# Substitutions in a nanobody against a DUF2132 protein

The starting design was a 121-residue nanobody, modelled with all three CDR loops against a largely helical surface of a DUF2132 domain-containing protein. All structures and binding outcomes here came from prediction, and none was measured.

Target: MPQEQPNNPLHGITLAQILEQLVQHYGWQELAERIPINCFRSNPSLKSSLTFLRKTPWARERVEGLYLKLRRQTQS

Starting nanobody: QWQLVESGGGLVQAGGSLRLSCTASGRTSVGGNMGWYRQTAGNEREWVAFINGLGQLKYADSVKGRFTISRDNAKNTVYLQMNSLKPEDTAVYYCARIFINLRTGEKTHYWGQGTPVTVSS

The two are predicted to dock like this:
């Protein structure tokens, strides 16, 4: 199983923490514009979105990528 | 581009109330980190109130119990309800979209044009 590289910039950060911080920063509406998946548009919640993301690797990658962008740069 | 327009300022007697509005337009959303600030002549802008995308609220000590920040996402608008106004509340009030660097805590503000509030004795 590839994964859990020692240089993983998300090591020690849970998906739940990532999503929570993205929602705090952007709100659901702007988050849905940046990552257009239904769980961010239709009756969004942390719980339902985490359930979807845990089952959906491509969506999780999009979420993790946006978080890394936000950590690297102050979004104007 | 963040385009924020404040309204609702004016002249009011001490003890009175005003509701300020901050409406975003274009591609701008008020659903994330938003705040109200105020500024008197010759001074730095002072933070007043804050709301984040989860709806968590914070207030400066000088306004707690008198001011309320709220948001209506359908109208793309953030409000500041100001009750029990005092002459010391006289200032230009600014709405801001706030971006916080998650690693350093550094804040970047996108300001509206400001709306003046004068509270007379």

Numbering is sequential along each chain rather than by an antibody scheme. The binder's Gly32 and Asn33 (CDR1) and Gly53 (CDR2) made backbone-to-backbone hydrogen bonds with target Tyr26, His25 and Gln24, respectively. Leu54 in CDR2 and Phe99 and Leu102 in CDR3 supplied nonpolar contacts, while binder Arg97 formed a salt bridge with target Glu30.

## 1. p.Phe99Tyr

The binder's Phe99 rested against target His25 and Gln75. Adding a hydroxyl left predicted binding about the same. Tyr99 kept the His25 contact, lost Gln75 and hydrogen-bonded to target Glu30, perhaps an even trade. Phenylalanine was retained.

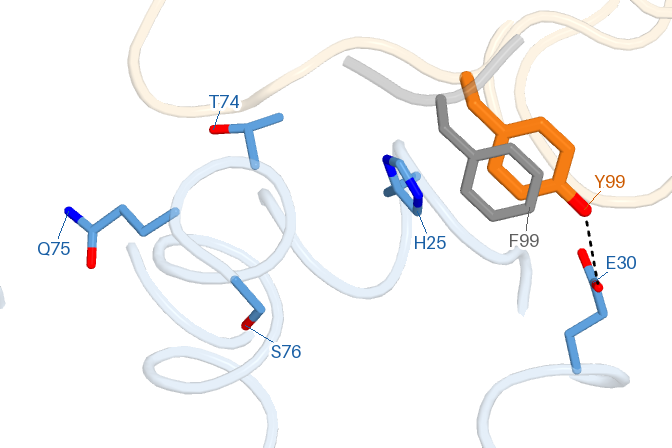
The p.Phe99Tyr site near His25, Glu30 and Gln75, with the old side chain gray, the new one orange and target residues blue. These views use one predicted model apiece and draw its polar contacts as dashes; a bond that most other predictions lack is treated as absent in the text.

## 2. p.Leu54Ser

In CDR2, Leu54 lay against target Glu20, Val23, Gln24 and Leu46. The serine variant was predicted to bind worse. Ser54 only grazed Val23 and Gln24, probably being too short and polar to cover this partly hydrophobic patch.

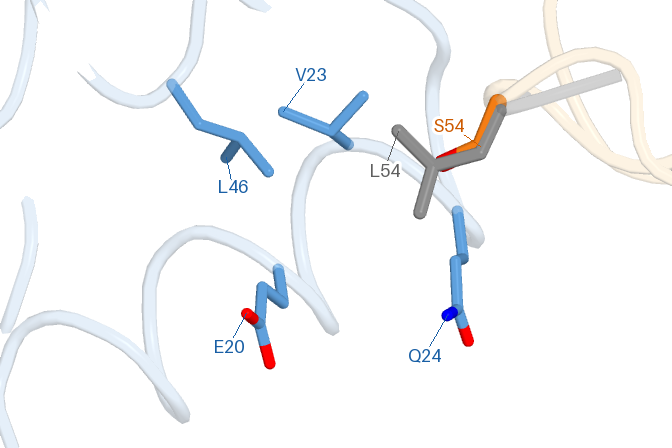
Substitution p.Leu54Ser beside target Glu20, Val23, Gln24 and Leu46.

## 3. p.Leu54Ser/p.Phe99Thr

This variant combined the same serine with threonine in place of the ring that touched target His25 and Gln75. It came out far behind the starting design in the prediction, with no reliable binding pose. Serine alone had cost less, so losing the ring probably added to the damage.

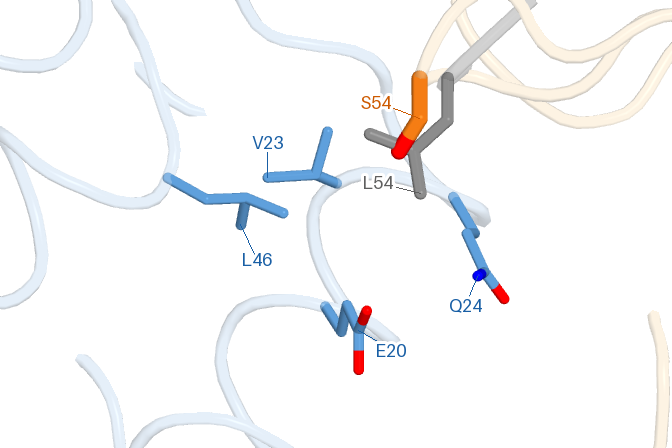
The p.Leu54Ser site of the double variant, with target Glu20, Val23, Gln24 and Leu46.

## 4. p.Phe99Trp

A larger aromatic replaced binder Phe99 beside target His25 and Gln75. The computed result was roughly a tie, and the starting design stayed. Trp99 touched target His25, Tyr26 and Leu70, but binder Arg97 lost its hydrogen bond to the His25 backbone, which may have offset the new packing.

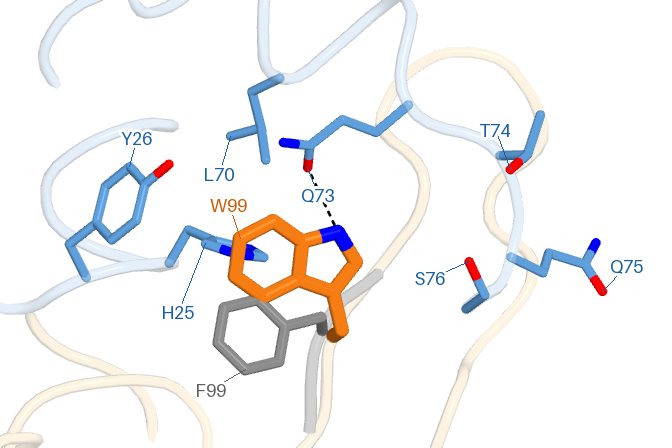
Substitution p.Phe99Trp among target His25, Tyr26, Leu70 and Gln75.

## 5. p.Ile100Arg/p.Leu102Phe

In CDR3, Ile100 only brushed target His25, whereas Leu102 sat against target Gln21, Tyr67, Leu70 and Arg71. The pair was predicted to bind better and became the best design so far. Arg100 made only glancing contact, while Phe102 kept leucine's partners and also reached target Leu22 and His25. Fuller packing between the helices was a plausible cause, although this variant could not separate the two substitutions.

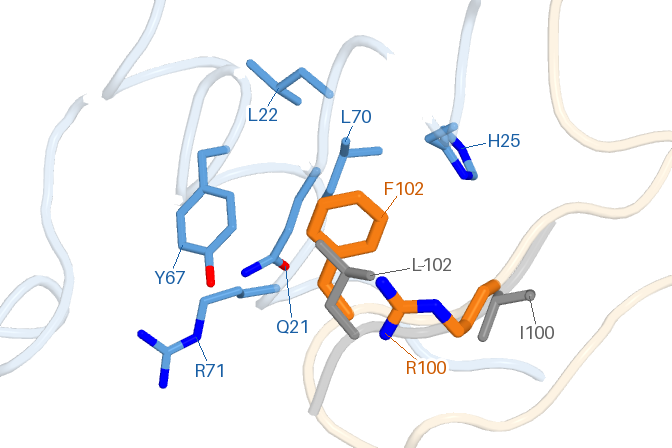
Substitutions p.Ile100Arg/p.Leu102Phe with target Gln21, Leu22, His25, Tyr67, Leu70 and Arg71.

## 6. p.Gly31Ser

Gly31 in CDR1 had scant contact with target Tyr26 and Gly27. Serine was computed to be favorable and was carried forward. It hydrogen-bonded to the target backbone at Tyr26 and Glu30 and leaned on Gly27, likely anchoring the loop with little added bulk.

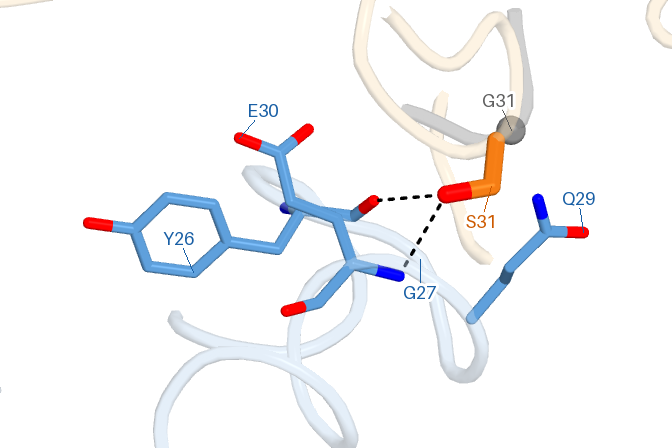
Substitution p.Gly31Ser next to target Tyr26, Gly27, Gln29 and Glu30.

## 7. p.Phe102Asn

The binder's Phe102 now contacted target Gln21, His25, Tyr67, Leu70 and Arg71. With asparagine there, the nanobody was predicted to bind far more weakly than the best design so far. Asn102 merely skimmed Gln21, suggesting that a small polar amide could not replace the ring's broad surface.

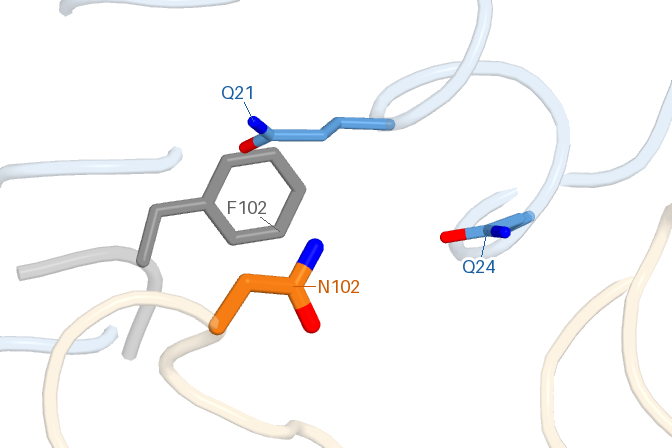
Substitution p.Phe102Asn near target Gln21 and Gln24, with the old binder superimposed on the new pose.

## 8. p.Leu54Arg

Arginine replaced the CDR2 leucine that covered target Glu20, Val23, Gln24 and Leu46. This variant came out behind in the prediction. Arg54 formed a salt bridge with Glu20, but the Leu46 contact disappeared, as did a hydrogen bond from binder Gln56 to Gln24. The charge pair apparently did not make up for leucine's nonpolar fit.

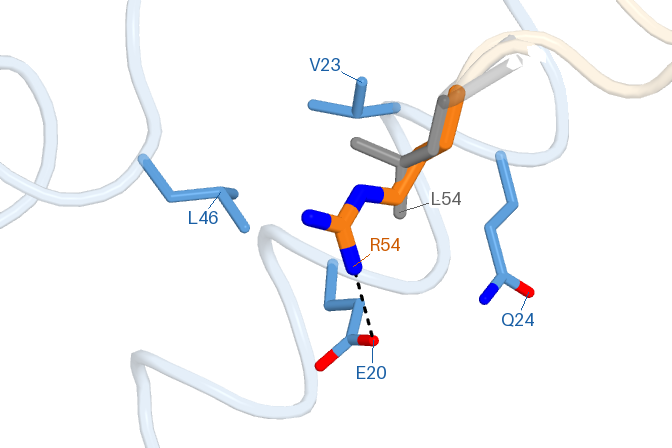
Target Glu20, Val23, Gln24 and Leu46 around p.Leu54Arg.

## 9. p.Leu57Ile/p.Lys107Glu

Neither Leu57 in CDR2 nor Lys107 in CDR3 touched the target consistently. Predicted binding was essentially unchanged, and the pair was not kept. The new residues also made no lasting contact, which probably explained why even a charge reversal was tolerated.

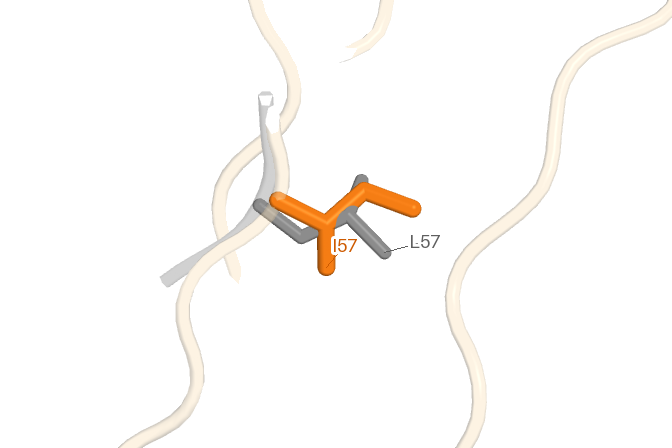
The p.Leu57Ile site, with no target residue close enough to draw.

## 10. p.Asn33Asp

Asn33 in CDR1 held target His25 through a backbone-to-backbone hydrogen bond. Aspartate came out ahead in the prediction and joined the best design so far. It kept that bond and added packing and further hydrogen bonding with His25. Elsewhere, binder Trp2 and Ser31 gained contacts with target Glu30 and Gln29, respectively, and binder Asn101 bonded to the target's Arg71 backbone. The benefit may therefore have been spread across the interface.

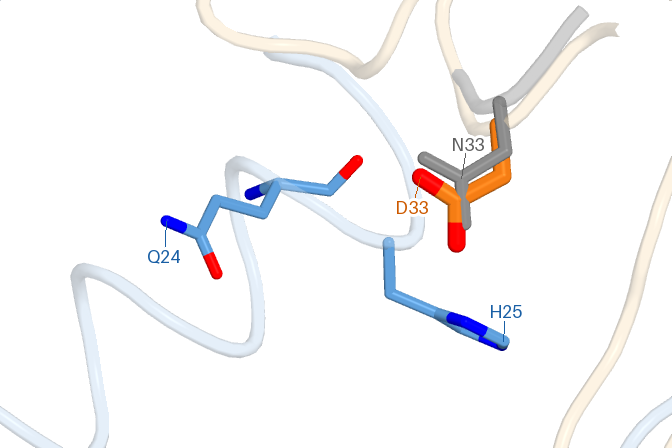
Substitution p.Asn33Asp beside target Gln24 and His25.

## 11. p.Phe102Leu

Binder Phe102, lying against target Gln21, His25, Tyr67, Leu70 and Arg71, was returned to leucine while Arg100 stayed. The reversion was computed to be strongly unfavorable. Leu102 preserved a backbone hydrogen bond with Leu70 but no longer packed against Gln21 or His25. This isolated the ring's contribution and suggested that its value lay in spanning both helices.

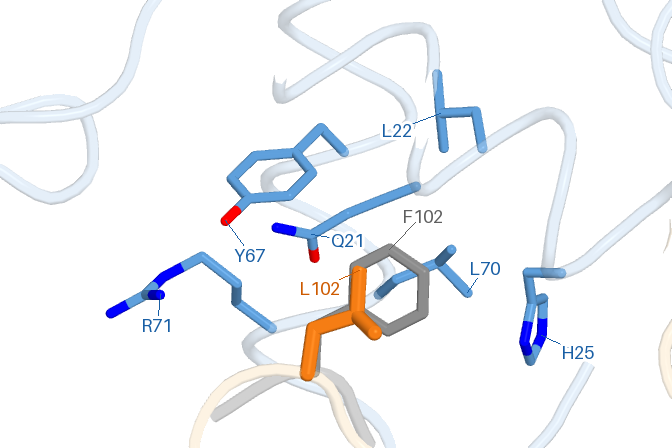
Substitution p.Phe102Leu amid target Gln21, His25, Tyr67, Leu70 and Arg71.

## 12. p.Asp33Leu

Leucine replaced binder Asp33, which both packed against and hydrogen-bonded to target His25. The two designs came out about level in the prediction, so aspartate remained. Leu33 retained only the backbone bond, which argued against aspartate's charge or extra bonding being essential. The contacts did not explain why leucine did as well.

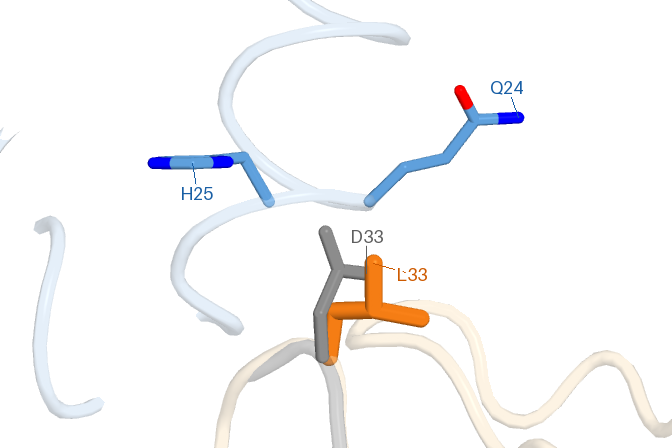
Target Gln24 and His25 alongside p.Asp33Leu.

## 13. p.Arg103Asn

Arg103 in CDR3 lay against target Arg71. The asparagine variant was predicted to bind more weakly. Asn103 kept that contact and even added a hydrogen bond to Arg71, while binder Trp2 lost touch with target Glu30. The local contacts offered no clear reason for the decline.

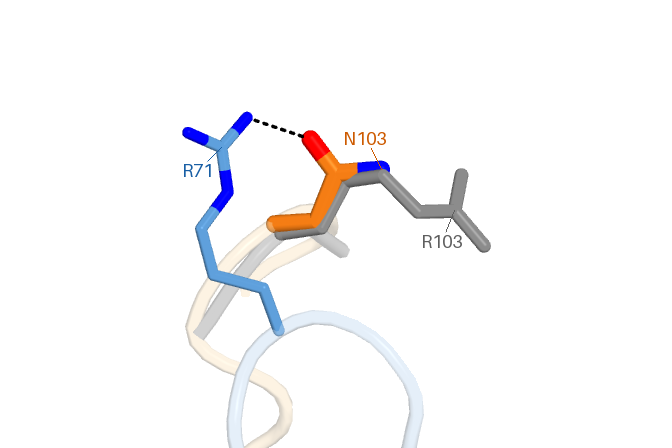
Substitution p.Arg103Asn beside target Arg71.

## 14. p.Phe99Leu

At this stage, binder Phe99 touched target His25, Gln75 and Ser76. Leucine was computed to be unfavorable. It lost Ser76, and binder Trp2, Ser31 and Asp33 also lost packing contacts. Since tyrosine and tryptophan had been tolerated, the position seemed to prefer an aromatic ring.

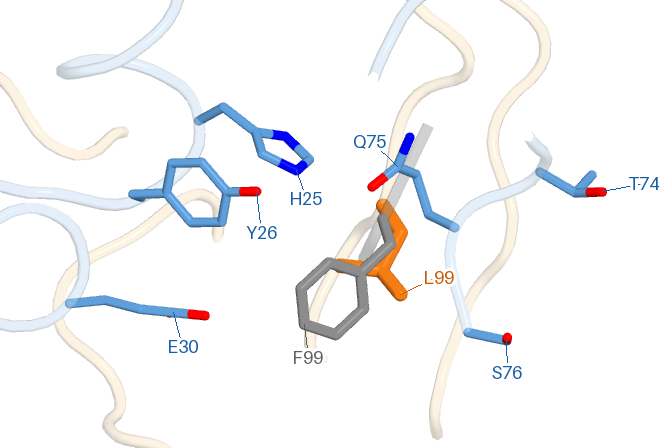
Substitution p.Phe99Leu near target His25, Gln75 and Ser76.

## 15. p.Leu54Asn

Binder Leu54, now resting on target Val23 and Gln24, was exchanged for a polar residue of similar size. The variant was predicted to bind far worse and could not be placed on the target with confidence. Together with serine and arginine, this pointed to a need for hydrophobic character, though it left unclear why asparagine cost so much.

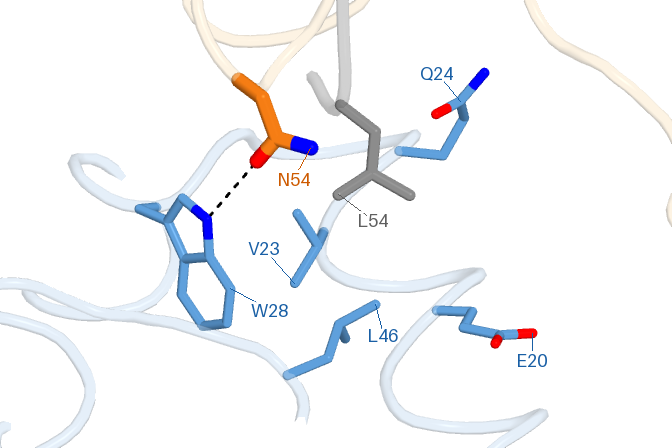
Substitution p.Leu54Asn with target Glu20, Val23, Gln24, Trp28 and Leu46.

## 16. p.Gly32Ser

Gly32 in CDR1 paired its backbone with that of target Tyr26. Serine came out far behind in the prediction, and no dependable pose emerged. Glycine may have been needed for a close approach or an unusual backbone conformation.

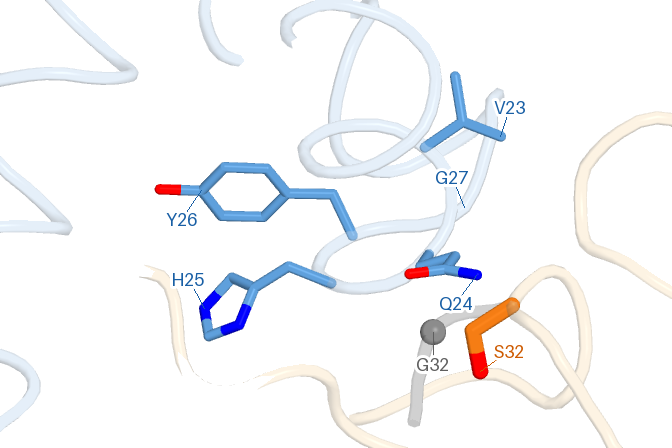
Substitution p.Gly32Ser near target Gln24, His25, Tyr26 and Gly27.

## The final design and what the predictions favored

The best design overall was variant 10, carrying p.Gly31Ser/p.Asn33Asp/p.Ile100Arg/p.Leu102Phe. It was predicted to bind far better than the start, with a confidently modelled interface.

Final nanobody: QWQLVESGGGLVQAGGSLRLSCTASGRTSVSGDMGWYRQTAGNEREWVAFINGLGQLKYADSVKGRFTISRDNAKNTVYLQMNSLKPEDTAVYYCARIFRNFRTGEKTHYWGQGTPVTVSS

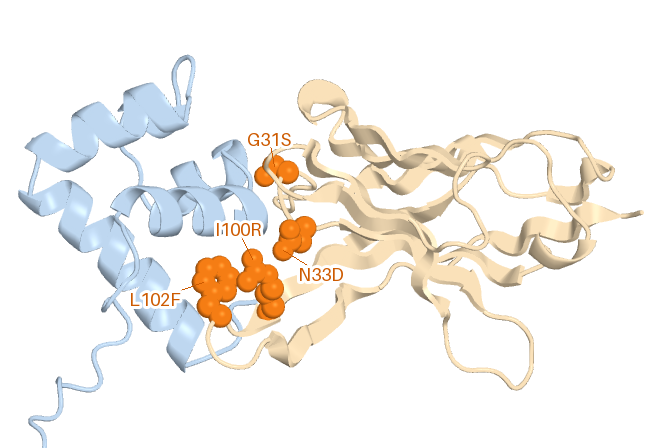
The final complex, with the target pale blue, the binder pale orange and side chains that differ from the start as orange spheres.

The predictions favored a binder that paired its backbone with target Gln24 through Tyr26 and surrounded those bonds with nonpolar packing. On the binder, that meant phenylalanine at 102 to bridge the helices, an aromatic at 99 against target His25, and leucine at 54 against target Val23 and Gln24. In CDR1, they favored serine at 31, glycine at 32, and aspartate or leucine at 33. Arginine was preferred to asparagine at 103, while Arg100 had no separately demonstrated benefit.

The changes to avoid, by these predictions, were polar or charged residues at 54, smaller nonaromatic residues at 99 or 102, and an added side chain at 32. A new hydrogen bond or salt bridge did not by itself ensure better predicted binding.